User: The target is a DUF3568 family protein from unclassified Opitutaceae: MTMKIPLVLSATLAVSALVTGCKTVDVSSRESGSMQAVYQYGEFSMLLNGTAPAAAAAAEAAIKELDLYAVSKKLNTYDAELVARTRKDQKVTIAINEVNSRQTMIKIRVGATGDLAVSRQIYDAVERNMAAGDKPAH
The starting nanobody is: EVQLQESGGGLVQAGGSLRLSCAASGSSISNYFMGWYRQAPGKQREVVAVIASSGSAAYVDSVKGRFTISRDNAKNTVYLQMNSLKPEDTAVYYCNVQRVRGGSYSEWGKGTLVTVSS

A model of the two together, with the target as the first chain:
Amino acid sequence: MTMKIPLVLSATLAVSALVTGCKTVDVSSRESGSMQAVYQYGEFSMLLNGTAPAAAAAAEAAIKELDLYAVSKKLNTYDAELVARTRKDQKVTIAINEVNSRQTMIKIRVGATGDLAVSRQIYDAVERNMAAGDKPAH
Amino acid sequence: EVQLQESGGGLVQAGGSLRLSCAASGSSISNYFMGWYRQAPGKQREVVAVIASSGSAAYVDSVKGRFTISRDNAKNTVYLQMNSLKPEDTAVYYCNVQRVRGGSYSEWGKGTLVTVSS
Repeated sequence: MTMKIPLVLSATLAVSALVTGCKTVDVSSRESGSMQAVYQYGEFSMLLNGTAPAAAAAAEAAIKELDLYAVSKKLNTYDAELVARTRKDQKVTIAINEVNSRQTMIKIRVGATGDLAVSRQIYDAVERNMAAGDKPAH
Repeated sequence: EVQLQESGGGLVQAGGSLRLSCAASGSSISNYFMGWYRQAPGKQREVVAVIASSGSAAYVDSVKGRFTISRDNAKNTVYLQMNSLKPEDTAVYYCNVQRVRGGSYSEWGKGTLVTVSS
């Protein structure tokens, strides 16, 4: 009886195919310098330091800073969702989920198929508002 | 470190109003996220409202339009104005301070009891 070894190799190829749709995007953090976000299937994802409520307040500030049209906000203790629209009437969805006691995942989608440039712009505004406090100069 | 002291809790009838205060000491809160959380008997502590250093705020749905978080950085104090109170708002209310930059930092107040009677 012959075993089908190609089936095991096929599983390996499927994993490789999943990776081809993933991008890493360099982003700046005022605290940590250059970091990498993930952009996959139209969704921009990044870890933030802090709690979900702090990230939600920072996202609200970012929506105002970028002159987006706020549609809805939902805040829970460990997650949040903000929905806005751009001046071109693209839907912006910002999903926030705590990963652990110190870190929160933020996921940004702009439009049905995604928009990396606008998602990056929104992330940068959120990160600035997460790190709004300046330390005294050294 | 920041120390937090809440005040303004008490017994109030449904439909009434209270204003909670959270006085901070030890450091200025001007660059911190501030928040109000509450814990009802037999429940986990839940967020009520948070306010960024910019003044942007977020609220849990159950208090939107009734509660307002605000800050007065000159007095190093955060407020929660609670209007149209309901029995479901009965809880111990906790002030929270968070700093994200330069490493995570979080402190809690001792809490103030709010009881809303029917």
Where do they meet?

Model: With each chain numbered sequentially, not by antibody convention, binder F33, V50, S56 and A58 lie along the target helix spanning P53 to A61. Binder Q98 hydrogen-bonds to target T51, and the framework meets the target between K73 and T77. All structures and binding effects here are predictions, and none of these binders has been made or assayed.

User: What does Y to W at position 32, in CDR1, do?

Model: It is predicted to improve binding, and this variant becomes the working design. Neither ring touches the target steadily, so the contacts don't explain the gain.

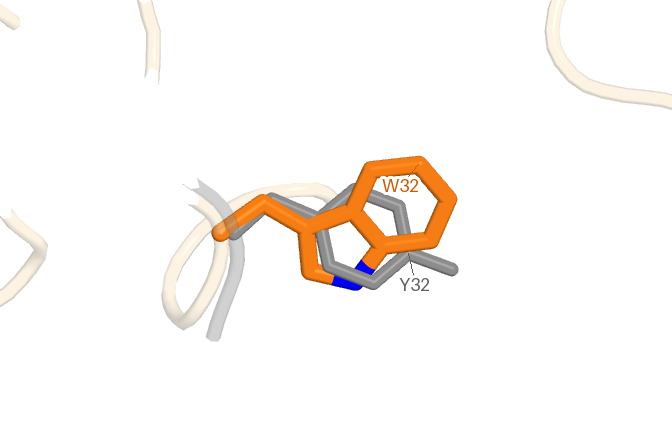
Y to W at position 32, old side chain gray and new orange, with no target residue (otherwise blue) near enough to draw. Each close-up shows one of several predicted models, with close polar atoms joined by dashes; a bond that most other predictions lack is treated as absent in the text.

User: And Q to Y at position 98, in CDR3?

Model: Predicted binding is much weaker. Glutamine packs against target T51 and hydrogen-bonds to it, whereas tyrosine only grazes T51 and A54. The rigid ring may fit poorly here.

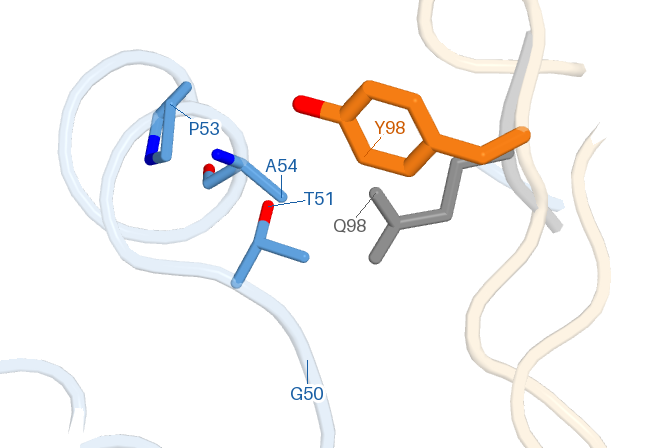
Q to Y at position 98, with target T51, P53 and A54.

User: What about F to Y at position 33 with V to I at position 50, in CDR1 and CDR2?

Model: The modelled interface deteriorates sharply. Binder F33 touches target A54, A57, A58 and M130, but tyrosine keeps only A54. Isoleucine trades target A57 for A54, and binder S56 loses target A61 as the pose moves. Added bulk may crowd the helix.

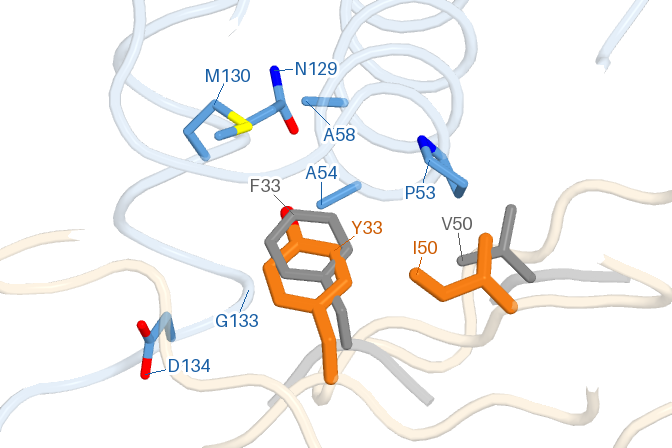
F to Y at position 33 and V to I at position 50, with target P53, A54 and M130.

User: How about S to M at position 30 in CDR1, with R to D at position 101 in CDR3?

Model: This is a far poorer predicted binder, with no reliable placement. Binder S30 has no steady contact, and R101 sits near the like-charged target R30. Reversing that charge looks sensible, so the contacts leave the loss unexplained.

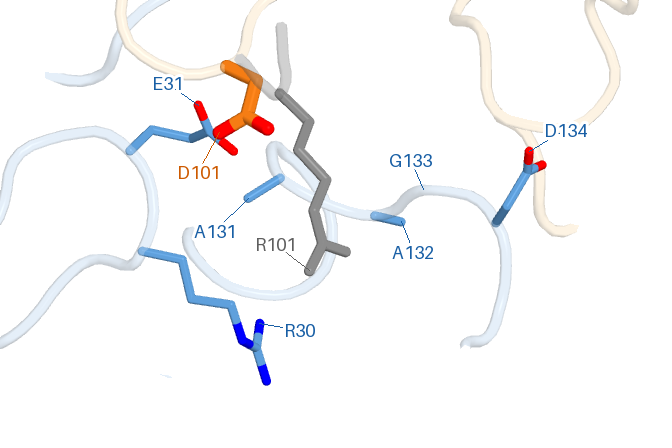
R to D at position 101, overlaid on the earlier pose, with target R30, E31 and D134.

User: Suppose F to Y at position 33 accompanies S to I at position 56, in CDR2?

Model: The pair is predicted to be very damaging. Tyrosine reaches target G133 and the N129 backbone but gives up A57, A58 and M130. Isoleucine keeps target A61 and loses E60. The lost packing could matter at either position.

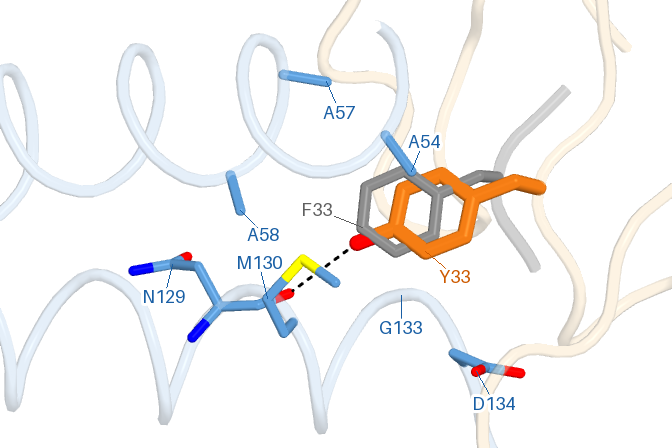
F to Y at position 33, with target A54, N129 and G133.

User: What of N to F at position 31, in CDR1, with Q to A at position 98?

Model: Predicted binding is far weaker, and the pose is uncertain. The original amides hydrogen-bond to target D134 and T51, respectively, which neither new side chain can do.

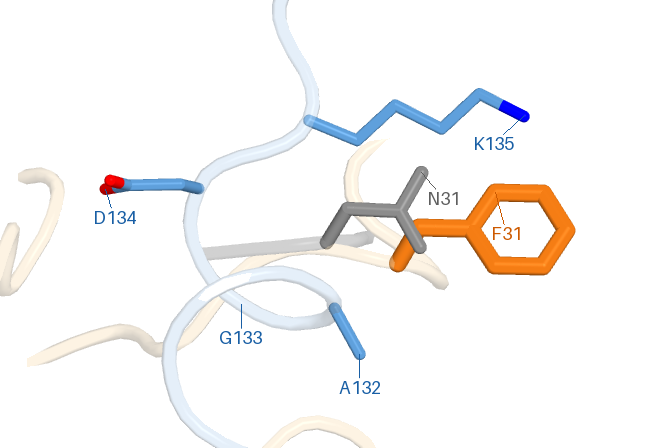
N to F at position 31, with target G133 and D134.

User: And S to K at position 30 with S to D at position 54, in CDR2?

Model: Together they are predicted to impair binding severely, leaving no dependable pose. Binder S30 has no steady partner and S54 only brushes target A61, so lost contacts offer little explanation.

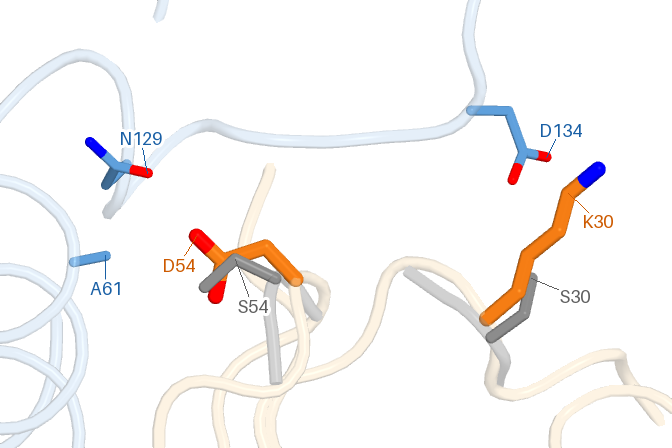
S to K at position 30 and S to D at position 54, overlaid on the earlier pose, with target A61, N129 and D134.

User: What about just S to T at position 30?

Model: It is predicted to be tolerated, with no clear gain, so the working design keeps serine. Neither small hydroxyl residue holds the target, though binder R101 now rests against target R30.

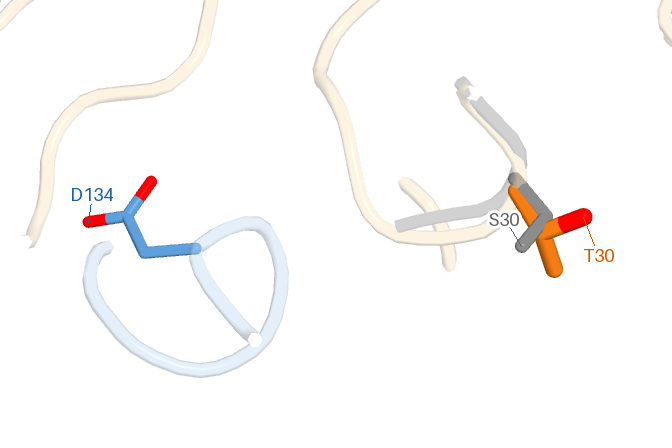
S to T at position 30, with target D134.

User: How does N to G at position 31 fare with Q to A at position 98?

Model: The variant is a poorer predicted binder. Glycine replaces the hydrogen bond to target D134 with a backbone bond to G133, while alanine, probably too short, loses T51. New packing of binder R101 against target D134 apparently cannot compensate.

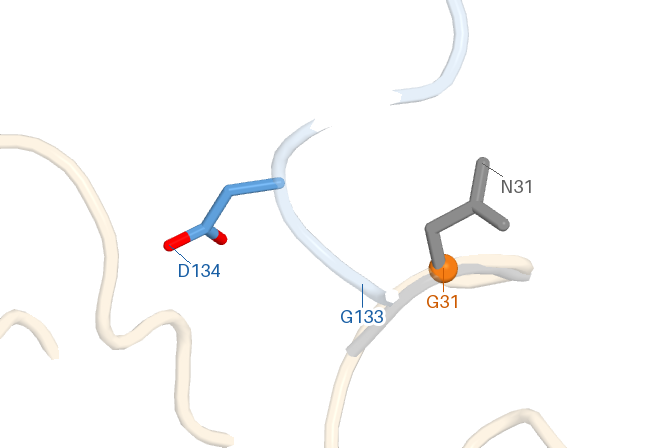
N to G at position 31, with target G133 and D134.

User: And F to K at position 33 with R to F at position 101?

Model: Predicted binding is much weaker, with no trustworthy pose. A charge may be unwelcome where phenylalanine covers the target's alanines and M130, but this trial doesn't separate the changes.

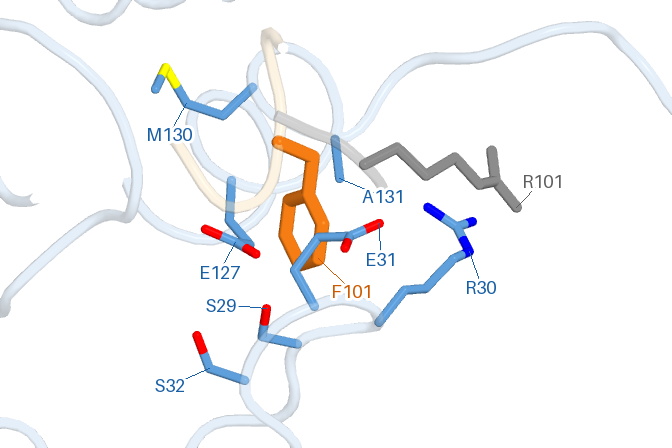
R to F at position 101, overlaid on the earlier pose, with target R30, E31 and M130.

User: What follows from Y to D at position 59, in CDR2, with R to G at position 101?

Model: The modelled interface deteriorates. Either residue at 59 only skims target L75. Glycine removes the like charge near target R30 but hardly touches E31 and D134. Binder V60 gains target L75, while binder K64 loses its hydrogen bond to the target K73 backbone, a possible cost.

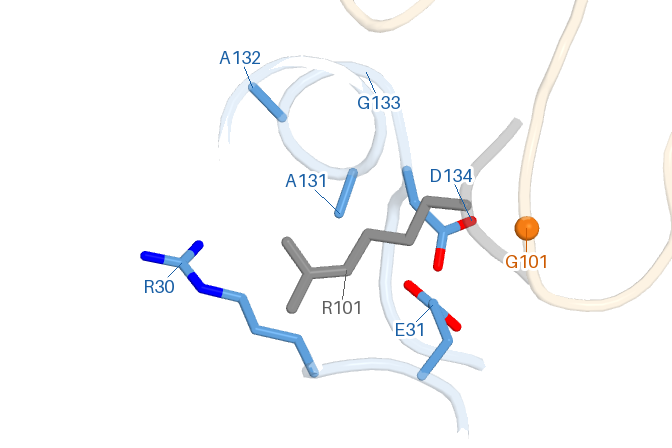
R to G at position 101, with target R30, E31 and D134.

User: What about A to S at position 52 and Y to F at position 59, both in CDR2?

Model: Predicted binding is about the same, and neither is kept. Serine loosens contact with target A57, and phenylalanine, like tyrosine, grazes L75. Binder R101 and S104 gain packing against target D134 and R102, perhaps offsetting that.

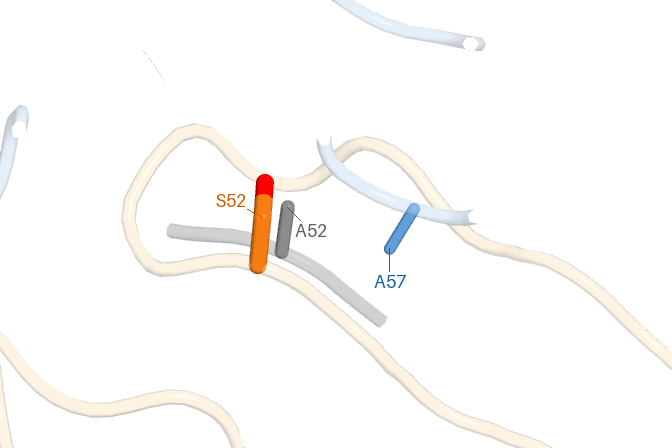
A to S at position 52, with target A57.

User: And N to H at position 31 with S to M at position 54?

Model: They are predicted to be highly damaging, and no clear pose emerges. Histidine may disrupt the hydrogen bond to target D134, or methionine may be too large beside target A61.

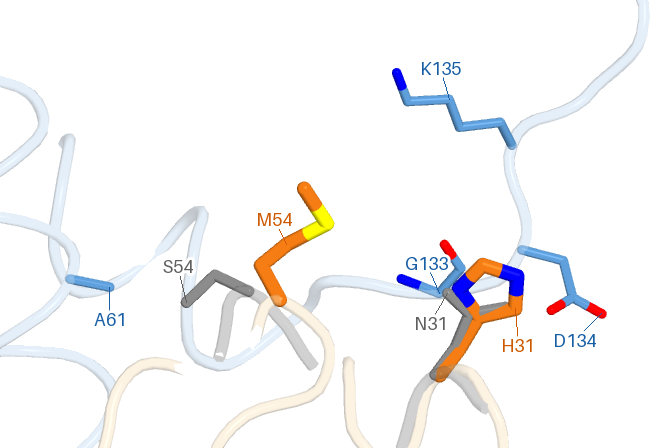
N to H at position 31 and S to M at position 54, overlaid on the earlier pose, with target A61 and D134.

User: How about F to N at position 33 with Q to L at position 98?

Model: The pair is predicted to be advantageous, and both join the working design. Asparagine keeps only target A57 from the ring's contacts but hydrogen-bonds to the N129 backbone. Leucine exchanges target T51 for P53 and A54, which suit a nonpolar side chain. In the shifted pose, binder W32 bonds to target G133 and binder V50 reaches target L75, while binder S56 leaves target A61. Neither change can be credited alone.

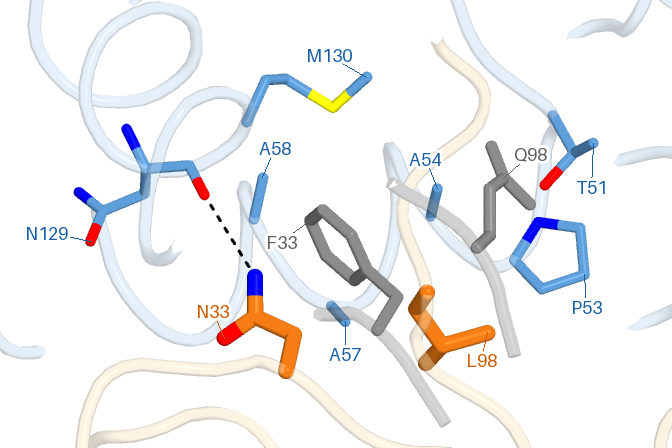
F to N at position 33 and Q to L at position 98, with target P53, A54, A57 and N129.

User: What of S to V at position 27, in CDR1, with A to M at position 52?

Model: This is a much poorer predicted binder, without a reliable pose. Binder S27 has no steady contact, but A52 now lies against target A61, where methionine may not fit.

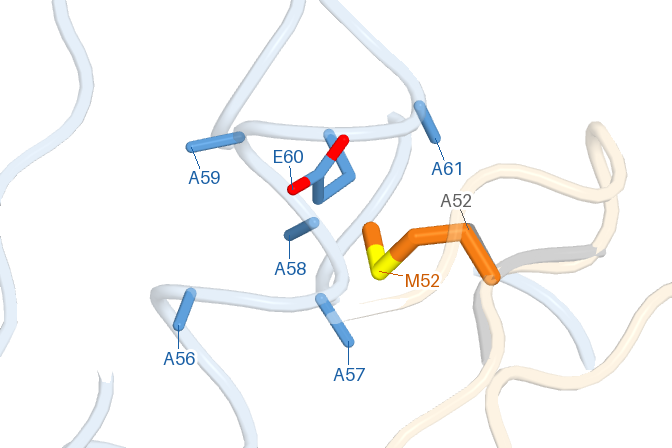
A to M at position 52, overlaid on the earlier pose, with target A57, E60 and A61.

User: And S to F at position 56 alone?

Model: It is predicted to impair binding greatly, leaving the placement uncertain. Serine sits against target E60, and a large nonpolar ring probably suits that charged spot poorly.

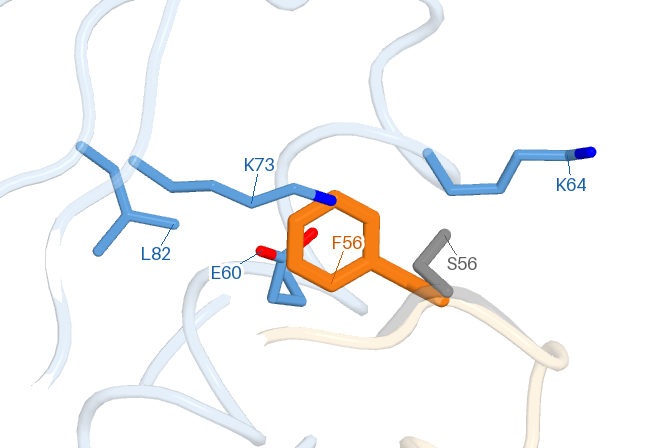
S to F at position 56, overlaid on the earlier pose, with target E60, K64 and K73.

User: What happens with W to Y at position 32 and R to G at position 99, in CDR3?

Model: Predicted binding is far weaker, with no convincing pose. Binder W32 contacts target A132 and G133, while binder R99 forms a salt bridge with target D134. Glycine cannot make that bridge, a plausible cause.

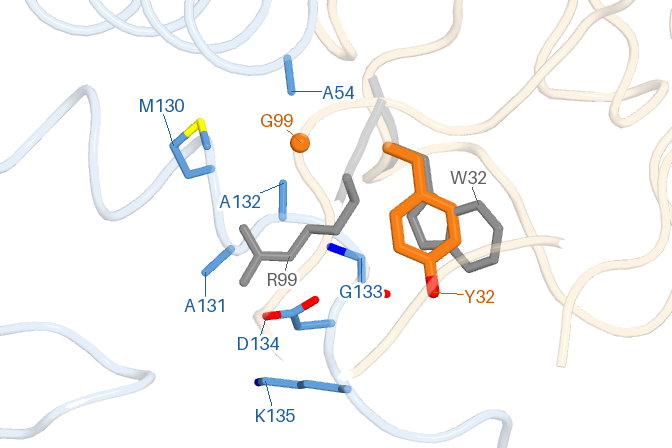
W to Y at position 32 and R to G at position 99, overlaid on the earlier pose, with target G133 and D134.

User: And W to Y at position 32 with A to L at position 58, in CDR2?

Model: The modelled interface improves, and both changes are kept. Tyrosine loses target A132 but retains the bond to G133. Alanine touches target K73 and L75, and leucine adds A56, E60 and L82, seemingly filling space between helix and strands. That may outweigh the contacts binder S54, A57 and V100 lose. Tyrosine's acceptability here also points to losing R99 as the previous trial's problem.

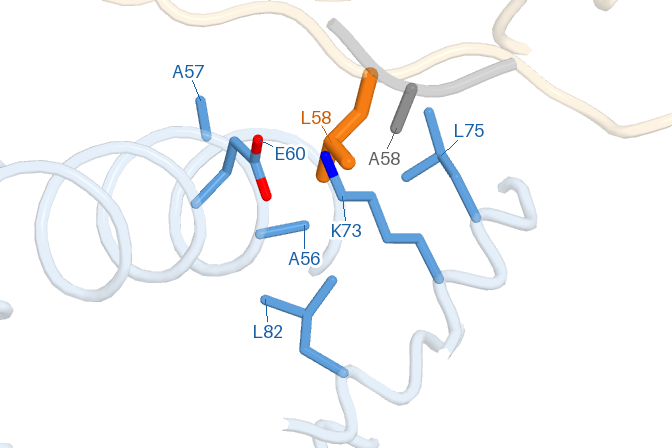
A to L at position 58, with target A56, E60, K73, L75 and L82.

User: Which design is best overall?

Model: The working design, now differing from the start by N33, L58 and L98, is a far better predicted binder than the original, with a confidently modelled interface: EVQLQESGGGLVQAGGSLRLSCAASGSSISNYNMGWYRQAPGKQREVVAVIASSGSALYVDSVKGRFTISRDNAKNTVYLQMNSLKPEDTAVYYCNVLRVRGGSYSEWGKGTLVTVSS

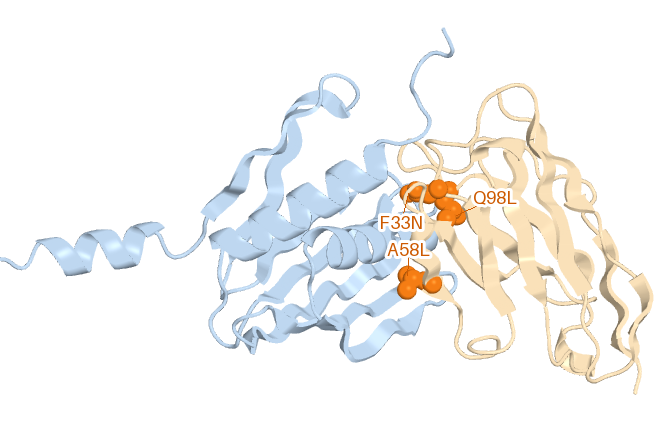
The final complex, target pale blue and binder pale orange, with changed side chains as orange spheres.

User: What does this target want from a binder?

Model: The predictions favor aliphatic packing: binder L98 against target P53 and A54, binder L58 between target A56 and L75, and binder V47 and V50 also against target L75. They favor polar anchors around it, with binder N33, introduced alongside L98, bonding to the target N129 backbone, and binder N31 and Y32 to target G133. Binder R99 and D61 supply opposite charges for target D134 and K74.

They disfavor an aromatic ring at binder position 56 or 98. On the less certain evidence of paired changes, they also disfavor alanine at 98, tyrosine or lysine at 33, bulky residues at 31 or 52, and removing R99.